# Editing a nanobody against acylphosphatase

The nanobody covers a patch of a bacterial acylphosphatase formed by two helices, their adjoining loops and a strand near the C-terminus. The patch offers leucine and alanine side chains, exposed backbone and several charges.

Target sequence: MRRARVLVAGRVQGVGFRAATRERALALGLTGRVANRPDGRVVAEVQGPEAAVAAFLAWVRTGPPWARVERVEAEDLPPDPAETRFEIRPFPWGGAS

Starting nanobody: DVQLVESGGGLVQAGGSLGLSCAASGTLSKYYRWGWYRQAPGKQREMVATSTTLGVTDYADSAKGRFTISRDNAKNTVYLQMNSLKPEDTAVYYCNYRAIGSDTPSKNYWGQGTQVTVSS

A model of the two together, with the target as the first chain:
Amino acid sequence: MRRARVLVAGRVQGVGFRAATRERALALGLTGRVANRPDGRVVAEVQGPEAAVAAFLAWVRTGPPWARVERVEAEDLPPDPAETRFEIRPFPWGGAS
Amino acid sequence: DVQLVESGGGLVQAGGSLGLSCAASGTLSKYYRWGWYRQAPGKQREMVATSTTLGVTDYADSAKGRFTISRDNAKNTVYLQMNSLKPEDTAVYYCNYRAIGSDTPSKNYWGQGTQVTVSS
């Protein structure tokens, strides 16, 4: 079980990025969440088998067809064993909401 | 609901090969993860191999290079080809189908298990 956070910069909002992220994560059997940040980036957290998380991280460097991904920052997080779905959720996350 | 039927288990000599299959029926999910798990006597059930809707596979270290997960989407069937079998591969092998949730929580379905016995 692996959990990763990614921050995606470029032309990534208003191009269907969150919907594409949800579809890709579900097709890879991942749980997590995705949101637009106020600074114009997209943030996602994905969790599941190591190979599926790695495949997601590879995909996000390209994103959906209408996106222009310029930079991706990724970090590992502790897994959340209680998480059972993938959601589009408004930012911010964690303790605040 | 999803029903799973495993087949293909049996007795095989060390160094031999065996193929397992698992057919799914019922209301299948758009997004899922296939899994093969095994449980040896006195041990906990462990992952052997998984395959996602997109065909991304993952293997336990003990299975890498010897076992291959594959599937036939037209038949809603997952396979596990096991080569170079060893006595320590002796276990009950379980098929798993995990329906991946977005609006609802993910849900696991399990087969009844099939015995694999590897003699020296």
């Amino acid at each position: 079980m692996r959990r990763a956070r990614v921050l995606v910069a470029g032309r990534v909002q208003g191009v269907g990025f969150r919907a594409a992220t949800r579809e890709r994560a579900l097709a890879l059997g991942l749980t997590g969440r995705v949101a637009n940040r106020p600074d114009g980036r997209v943030v996602a957290e994905v969790q599941g088998p190591e190979a599926a998380v790695a495949a997601f991280l590879a995909w996000v460097r390209t994103g959906p067809p209408w996106a222009r991904v310029e930079r991706v920052e990724a970090e590992d997080l502790p897994p959340d064993p209680a998480e059972t779905r993938f959601e589009i959720r408004p930012f911010p996350w964690g303790g605040a909401s | 609901d999803v029903q799973l039927v495993e087949s293909g288990g049996g007795l095989v000599q060390a160094g031999g090969s065996l193929g397992l299959s698992c057919a799914a029926s019922g209301t299948l999910s758009k997004y899922y993860r296939w899994g093969w798990y095994r449980q040896a006597p006195g041990k906990q059930r462990e992952m052997v191999a998984t395959s996602t809707t997109l065909g991304v596979t993952d293997y336990a270290d003990s299975a890498k290079g010897r076992f291959t997960i594959s599937r036939d989407n037209a038949k809603n069937t997952v396979y596990l080809q096991m080569n170079s079998l060893k006595p320590e591969d002796t276990a009950v092998y379980y098929c798993n189908y995990r329906a991946i949730g977005s609006d609802t929580p993910s849900k696991n379905y399990w087969g009844q298990g099939t015995q694999v016995t590897v003699s020296s």

All structures and binding effects here are computed, not measured. Each step edits the working design, the best so far. Edited residues belong to the nanobody's binding loops, CDR1 to CDR3, and their contact partners belong to the target.

## Arg33Gln and Ser106Lys

Arg33 rests on target Pro49, while Ser106 hydrogen-bonds to the backbone of target Thr84. Compared with the working design, the variant's predicted binding is worse. No reliable pose emerges, so neither edit can be singled out.

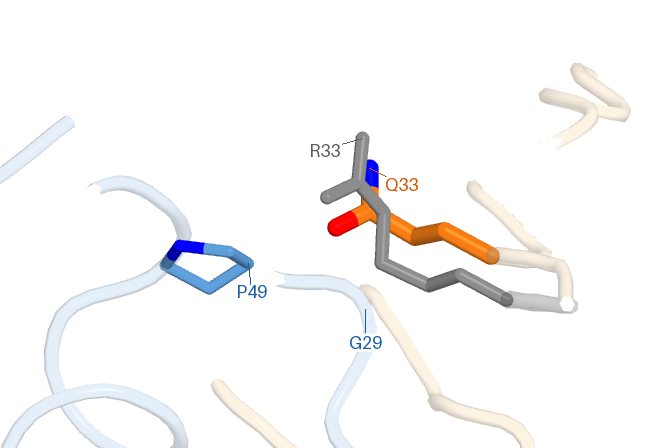
Arg33Gln near target Gly29 and Pro49, with the old side chain gray, the new one orange and target residues blue. Throughout, dashed lines are the polar contacts of just the one model drawn; the text follows the consensus of the predictions, so the two can differ.

## Thr53Tyr and Asp58Arg

Thr53 shares a backbone hydrogen bond with target Ala27, and Asp58 bonds to the backbone of Glu50 and Ala51. The variant is expected to bind far less strongly. Its placement is uncertain, but aspartate suits the exposed amides at the start of a helix, which arginine probably cannot satisfy.

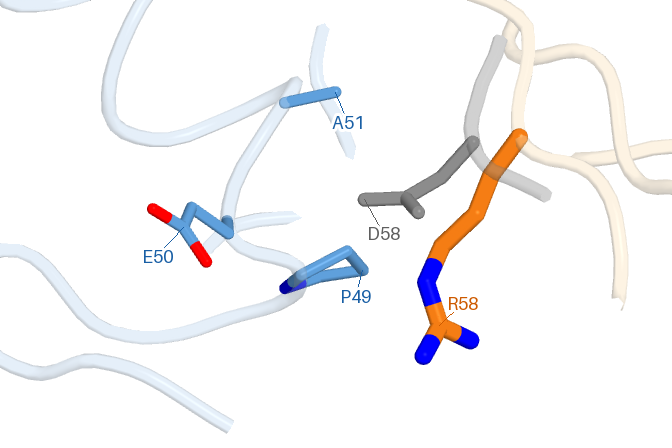
Asp58Arg near target Pro49, Glu50 and Ala51.

## Gly101Leu and Pro105Leu

Gly101 pairs its backbone with target Phe86, and Pro105 grazes Thr84. In the prediction, the variant performs far worse than the working design. It finds no convincing pose; replacing flexible glycine and rigid proline may reshape CDR3.

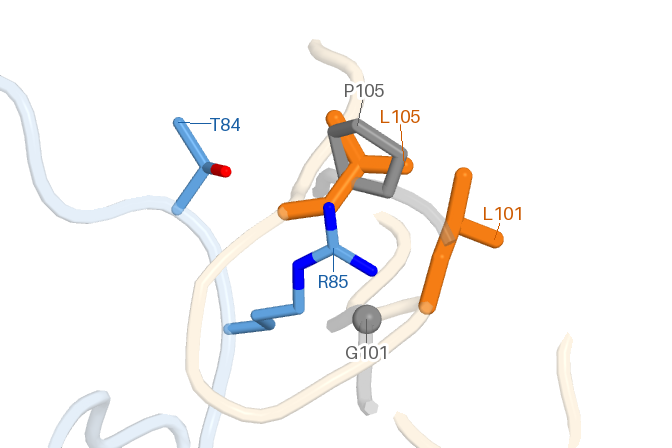
Gly101Leu and Pro105Leu laid onto the earlier pose, near target Thr84 and Arg85.

## Thr52Asn and Thr53Ile

These threonines lie against target Leu28 and Ala27, respectively. The edits greatly strengthen the modelled association, and both enter the working design.

Asn52 keeps the Leu28 contact and adds a hydrogen bond to its backbone, while Ile53 retains the packing and backbone bond with Ala27. Binder Asp58 gains a bond to the target Ala52 backbone, although Leu54 loses its bond to Ala27. Asparagine's longer polar reach and isoleucine's larger nonpolar surface may both suit this helix end.

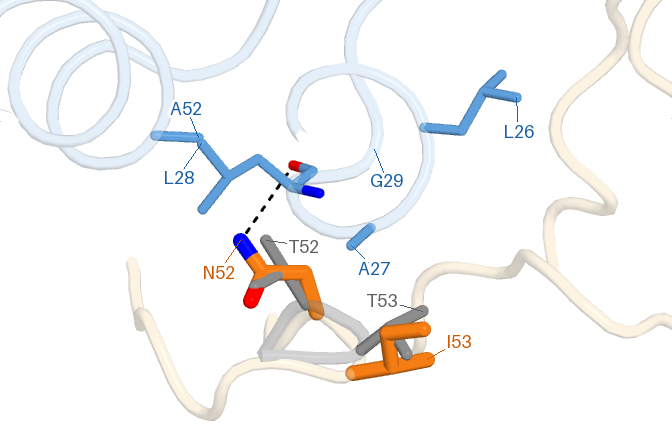
Thr52Asn and Thr53Ile near target Ala27 and Leu28.

## Ala99Gly and Ser102Arg

Ala99 has no steady partner; Ser102 hydrogen-bonds to target Arg22 and the Phe86 backbone. Predicted binding is judged far worse. The pose shifts, Arg102 sits near the likewise positive Arg22, and binder Ile53 and Gly101 lose their backbone bonds. Uncompensated repulsion or a loop loosened by glycine could be responsible.

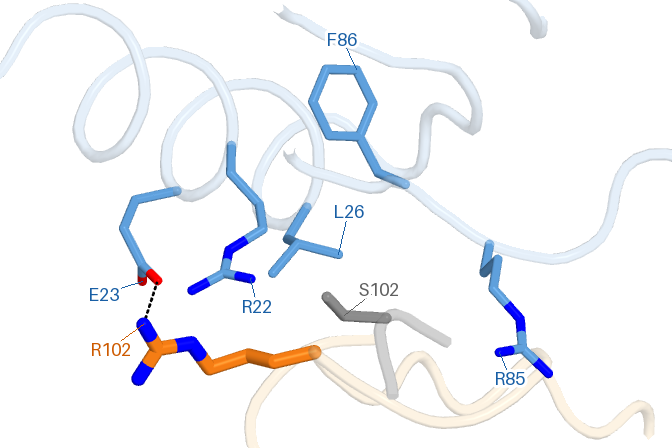
Ser102Arg near target Arg22, Leu26 and Phe86.

## Arg98Ala and Ile100Pro

Arg98 brushes target Glu83, and Ile100 covers Leu26 and Gly29. The variant is predicted to bind less strongly. Pro100 keeps both contacts, but binder Ile53 loses its backbone bond, and Val56 and Ser102 lose some packing. A change in CDR3 shape may be spreading across the interface.

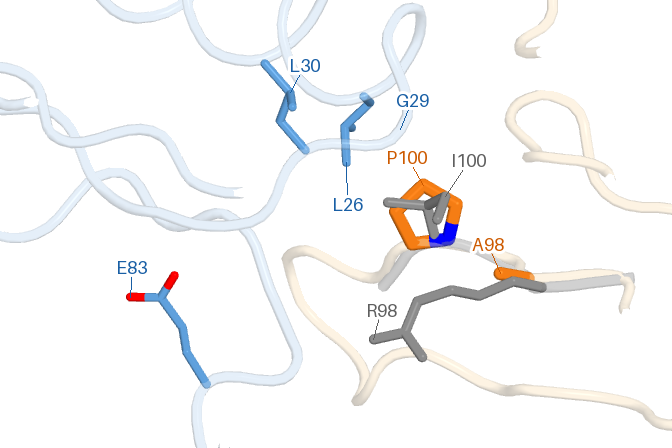
Arg98Ala and Ile100Pro near target Leu26, Gly29 and Glu83.

## Asp103Gly and Pro105Leu

Both residues meet target Arg85, Asp103 through a backbone hydrogen bond and Pro105 through packing. The modelled variant performs far worse. It docks differently, with Gly103 skimming target Gly94 and Gly95 and Leu105 holding no steady contact. The original pair probably helps shape the loop against the strand.

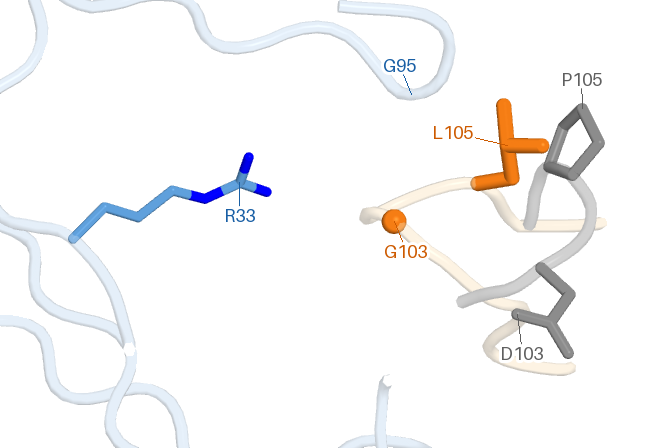
Asp103Gly and Pro105Leu, with the old binder laid onto the new pose near target Arg33 and Gly95.

## Leu54Tyr and Val56Leu

Leu54 nestles against target Arg24, Ala27 and Leu28, and Val56 against Leu28, Ala51 and Ala55. The edits greatly weaken the predicted association. No dependable pose results; the space between the helices may not accommodate both larger side chains.

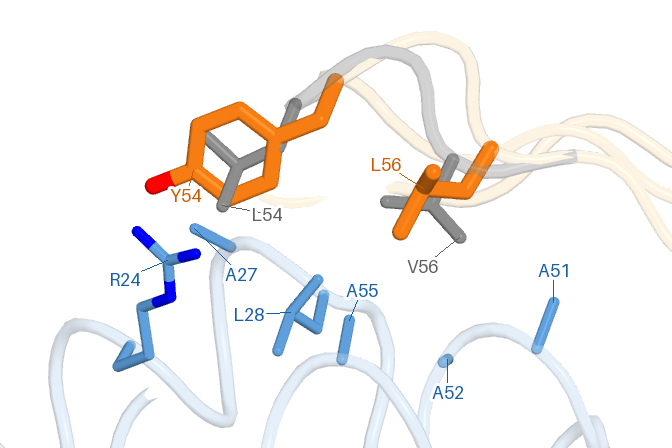
Leu54Tyr and Val56Leu near target Arg24, Leu28 and Ala55.

## Ile100Leu and Thr104Trp

Ile100 contacts target Leu26 and Gly29, while Thr104 only skims Thr84 and Arg85. Computed binding is worse than the working design's. Leu100 reaches only Gly29, and tryptophan adds no firm contact. Binder Gly101 and Asp103 lose their backbone bonds, suggesting a poorer fit along the strand.

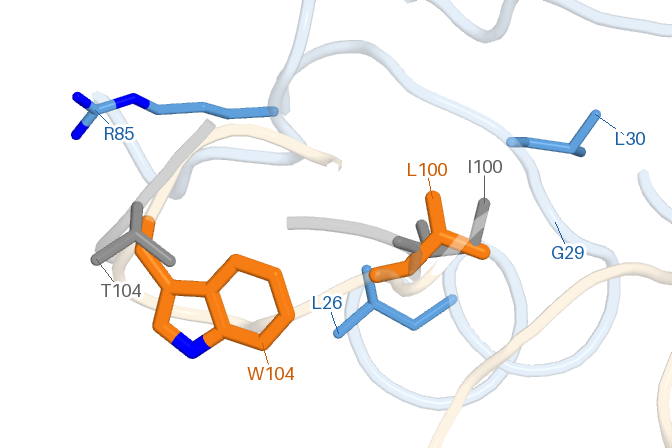
Ile100Leu and Thr104Trp near target Leu26, Gly29 and Arg85.

## Asn52Arg and Leu54Phe

Asn52 bonds to the backbone of target Leu28, and Leu54 lies along the same helix. The variant is expected to bind far less strongly. Its pose is unresolved, though crowding by two bulkier residues is plausible.

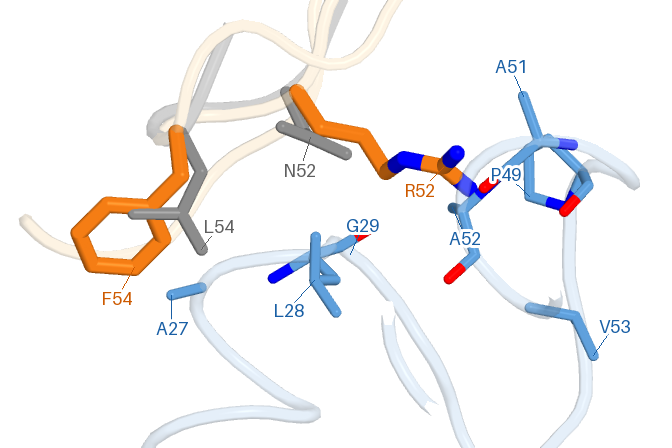
Asn52Arg and Leu54Phe laid onto the earlier pose, near target Ala27, Leu28 and Ala52.

## Ile53Thr and Ser106Asn

Ile53 sits on target Ala27, and Ser106 holds the Thr84 backbone through both its backbone and its hydroxyl. The variant performs worse in the prediction. Thr53 adds a bond to Ala27, but Asn106 loses both Thr84 bonds, and binder Arg33 leaves target Gly29 and Pro49. These losses may outweigh the gains, which include a salt bridge from binder Asp103 to Arg22.

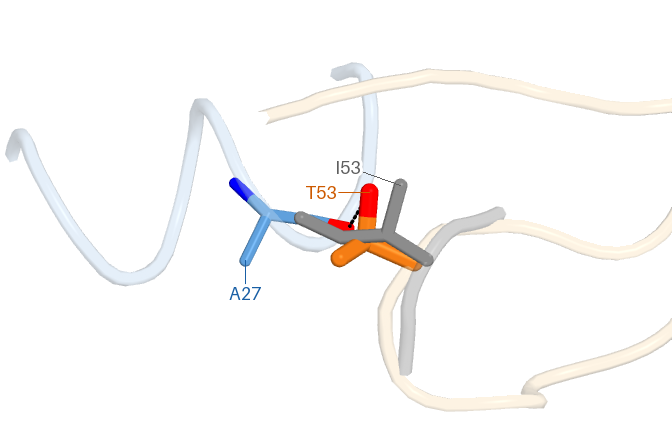
Ile53Thr beside target Ala27.

## Asn52Thr and Ser106Val

Both side chains hydrogen-bond to target backbone, Asn52 at Leu28 and Ser106 at Thr84. The edits weaken the modelled association. The replacements still touch those residues, and Val106 keeps the backbone pairing, but both side-chain bonds disappear. Packing alone seems a poor substitute.

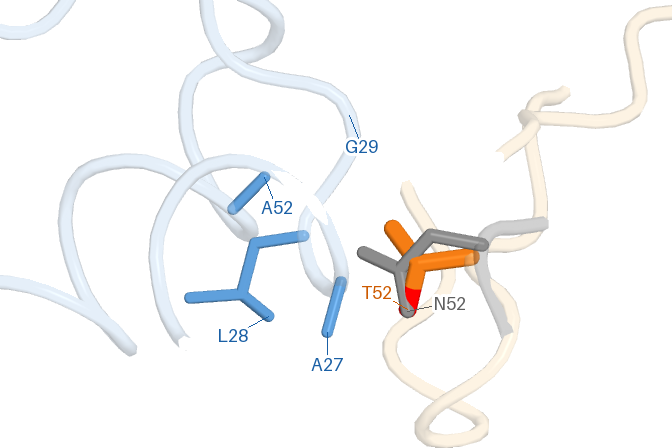
Asn52Thr near target Leu28 and Gly29.

## Tyr31Phe and Asn52Leu

Tyr31 bonds to target Glu23 and covers Leu26 and Ala27; Asn52 bonds to Leu28. Predicted binding is judged far worse. There is no trustworthy pose, but each edit removes a hydrogen-bonding group while roughly preserving size, which suggests that polarity matters at one or both positions.

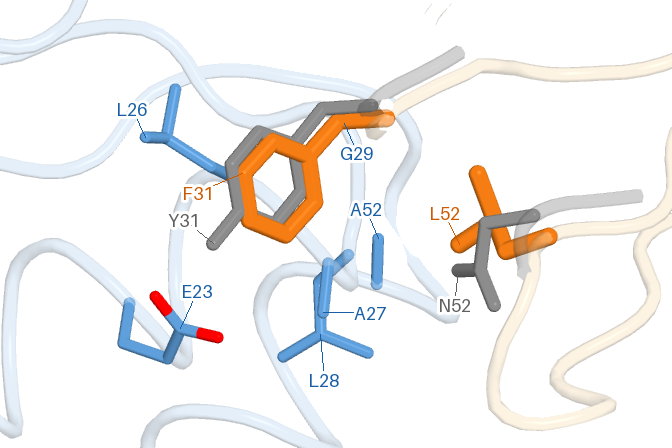
Tyr31Phe and Asn52Leu near target Glu23, Ala27 and Leu28.

## Leu54Val and Ser106Asp

Leu54 spans target Arg24, Ala27 and Leu28, and Ser106 bonds to Thr84. The variant is predicted to bind far less strongly. Its placement is unclear. Valine shortens the hydrophobic reach, and aspartate lacks serine's hydrogen-bond donor; either could be costly.

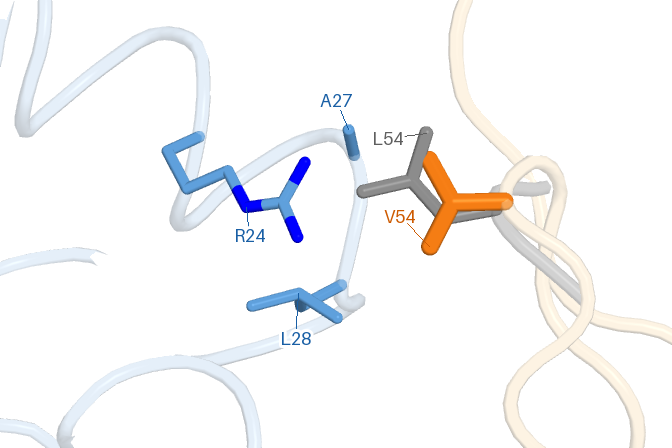
Leu54Val near target Arg24, Ala27 and Leu28.

## Leu54Pro and Ser102Met

Leu54 lies on the target helix, while Ser102 links target Arg22 and Phe86. The modelled variant performs far worse. With no settled pose, the cause is uncertain: proline may distort CDR2, and methionine lacks serine's hydroxyl.

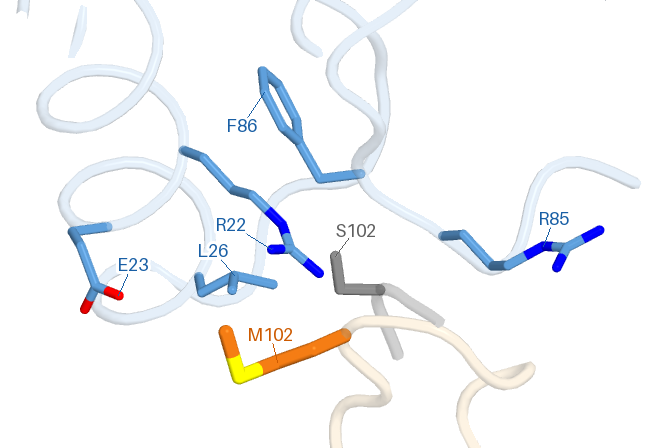
Ser102Met near target Arg22, Leu26 and Phe86.

## Leu54Ile and Pro105Leu

Leu54 reaches target Arg24, Ala27 and Leu28, and Pro105 leans on Arg85. The edits greatly weaken the computed association. Ile54 misses Arg24, Leu105 scarcely meets the strand, and binder Asp103 loses its bond to Arg85. Both replacements are nonpolar, so shape probably matters beyond hydrophobicity.

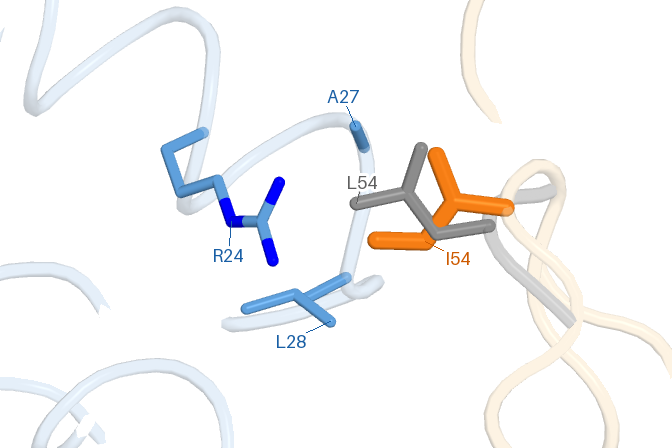
Leu54Ile near target Arg24, Ala27 and Leu28.

## Ile100Phe and Asn108Asp

Ile100 covers target Leu26 and Gly29, whereas Asn108 has no lasting contact. Predicted binding is judged better, and both edits join the working design.

Phe100 rests on Gly29 alone, and Asp108 gains no steady partner. Binder Gly101 loses its bond to Phe86, and Ser102 loses its hold on Arg22 and Leu26. The contacts do not explain the improvement.

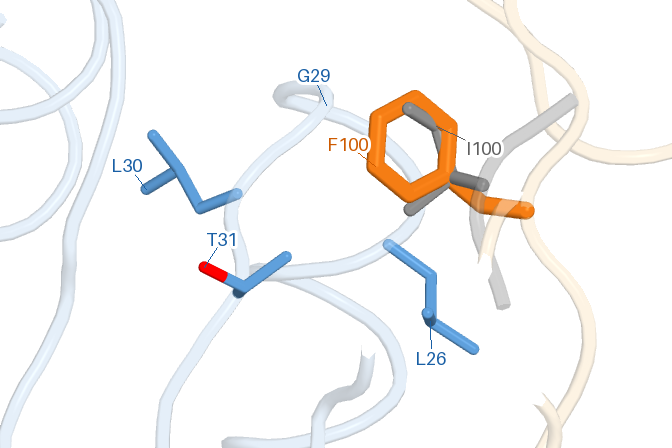
Ile100Phe near target Leu26, Gly29 and Thr31.

## Tyr32His and Ser102Arg

Tyr32 makes no steady contact, and Ser102 now only grazes target Arg22 and Leu26. The variant is expected to bind more strongly and becomes the working design.

His32 also lacks a steady partner. Arg102 again lies near a like charge, but now packs against both Arg22 and Leu26 and forms a salt bridge with Glu23. Unlike in the step with Ala99Gly, serine has no hydrogen bonds with the target left to lose, and the bridge may offset the repulsion. A contribution from His32 remains possible.

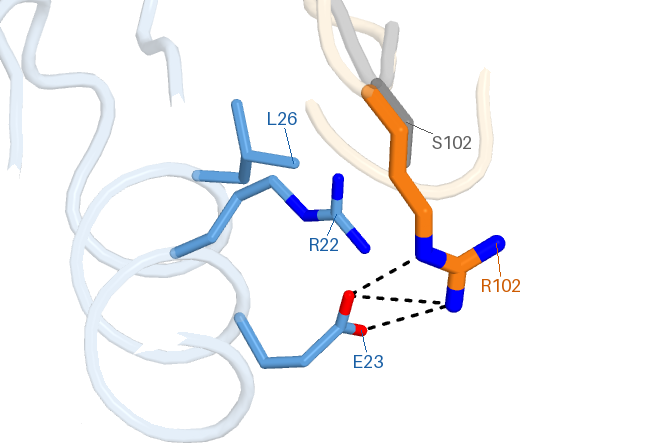
Ser102Arg near target Arg22, Glu23 and Leu26.

## Val56Tyr and Arg102Gln

Val56 fits against target Leu28, Ala51 and Ala55, and Arg102 pairs with Glu23. The variant is predicted to perform worse than the working design. Tyr56 misses Ala51, and neutral Gln102 keeps only the Arg22 contact. Binder Ile53 and Asp58 each lose a hydrogen bond, so both a displaced CDR2 and the missing salt bridge may contribute.

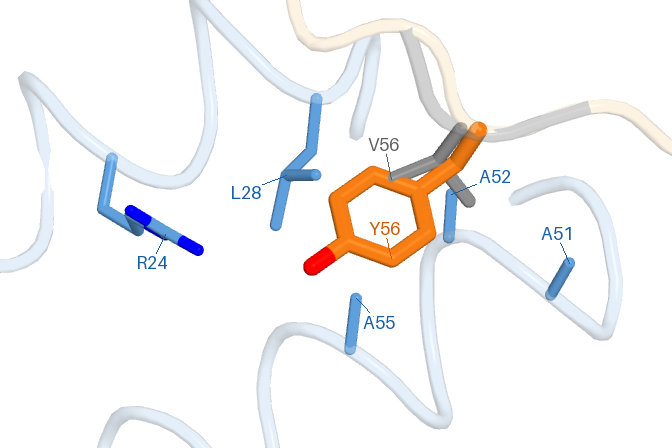
Val56Tyr near target Leu28, Ala51 and Ala55.

## The resulting design

The best design carries Tyr32His, Thr52Asn, Thr53Ile, Ile100Phe, Ser102Arg and Asn108Asp. Its predicted binding is far better than the starting nanobody's, and its interface is modelled with confidence.

Final nanobody: DVQLVESGGGLVQAGGSLGLSCAASGTLSKYHRWGWYRQAPGKQREMVATSNILGVTDYADSAKGRFTISRDNAKNTVYLQMNSLKPEDTAVYYCNYRAFGRDTPSKDYWGQGTQVTVSS

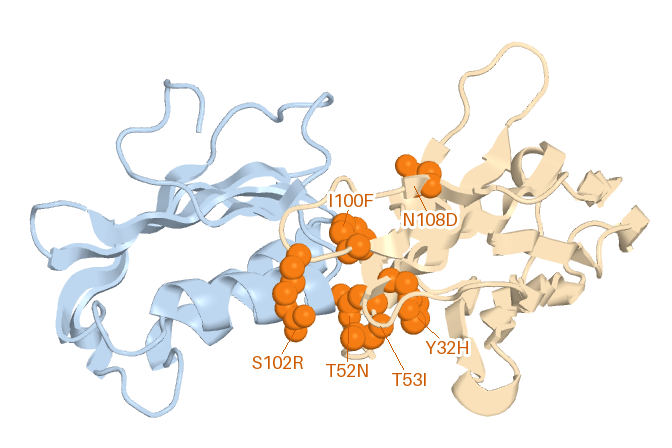
The final complex, with the target pale blue, the binder pale orange and side chains that differ from the start as orange spheres.

## What this target wants from a binder

Because the edits come in pairs, preferences at single positions are inferences. Against the helices, the predictions favor closely fitting aliphatic side chains at binder Ile53, Leu54 and Val56, gathered around target Ala27 and Leu28. Polar groups flank this core: binder Asn52 bonds to the backbone of target Leu28, Arg33 to that of Gly29, and Asp58 to that of Glu50 through Ala52, while Tyr31 reaches the Glu23 side chain.

In CDR3, they favor aromatic Phe100, which covers target Leu26 and Gly29 in the final model, and complementary charges, with binder Arg102 facing Glu23 and Asp103 facing Arg22. The arginine appears to help only in a suitable loop context. Binder Pro105 and the small hydroxyl side chain of Ser106 hold the loop against target Arg85 and Thr84.

The predictions disfavor variants that add much bulk to CDR2, replace Leu54 or Pro105, introduce glycine into CDR3, or remove the side chains that hydrogen-bond to the target's exposed backbone.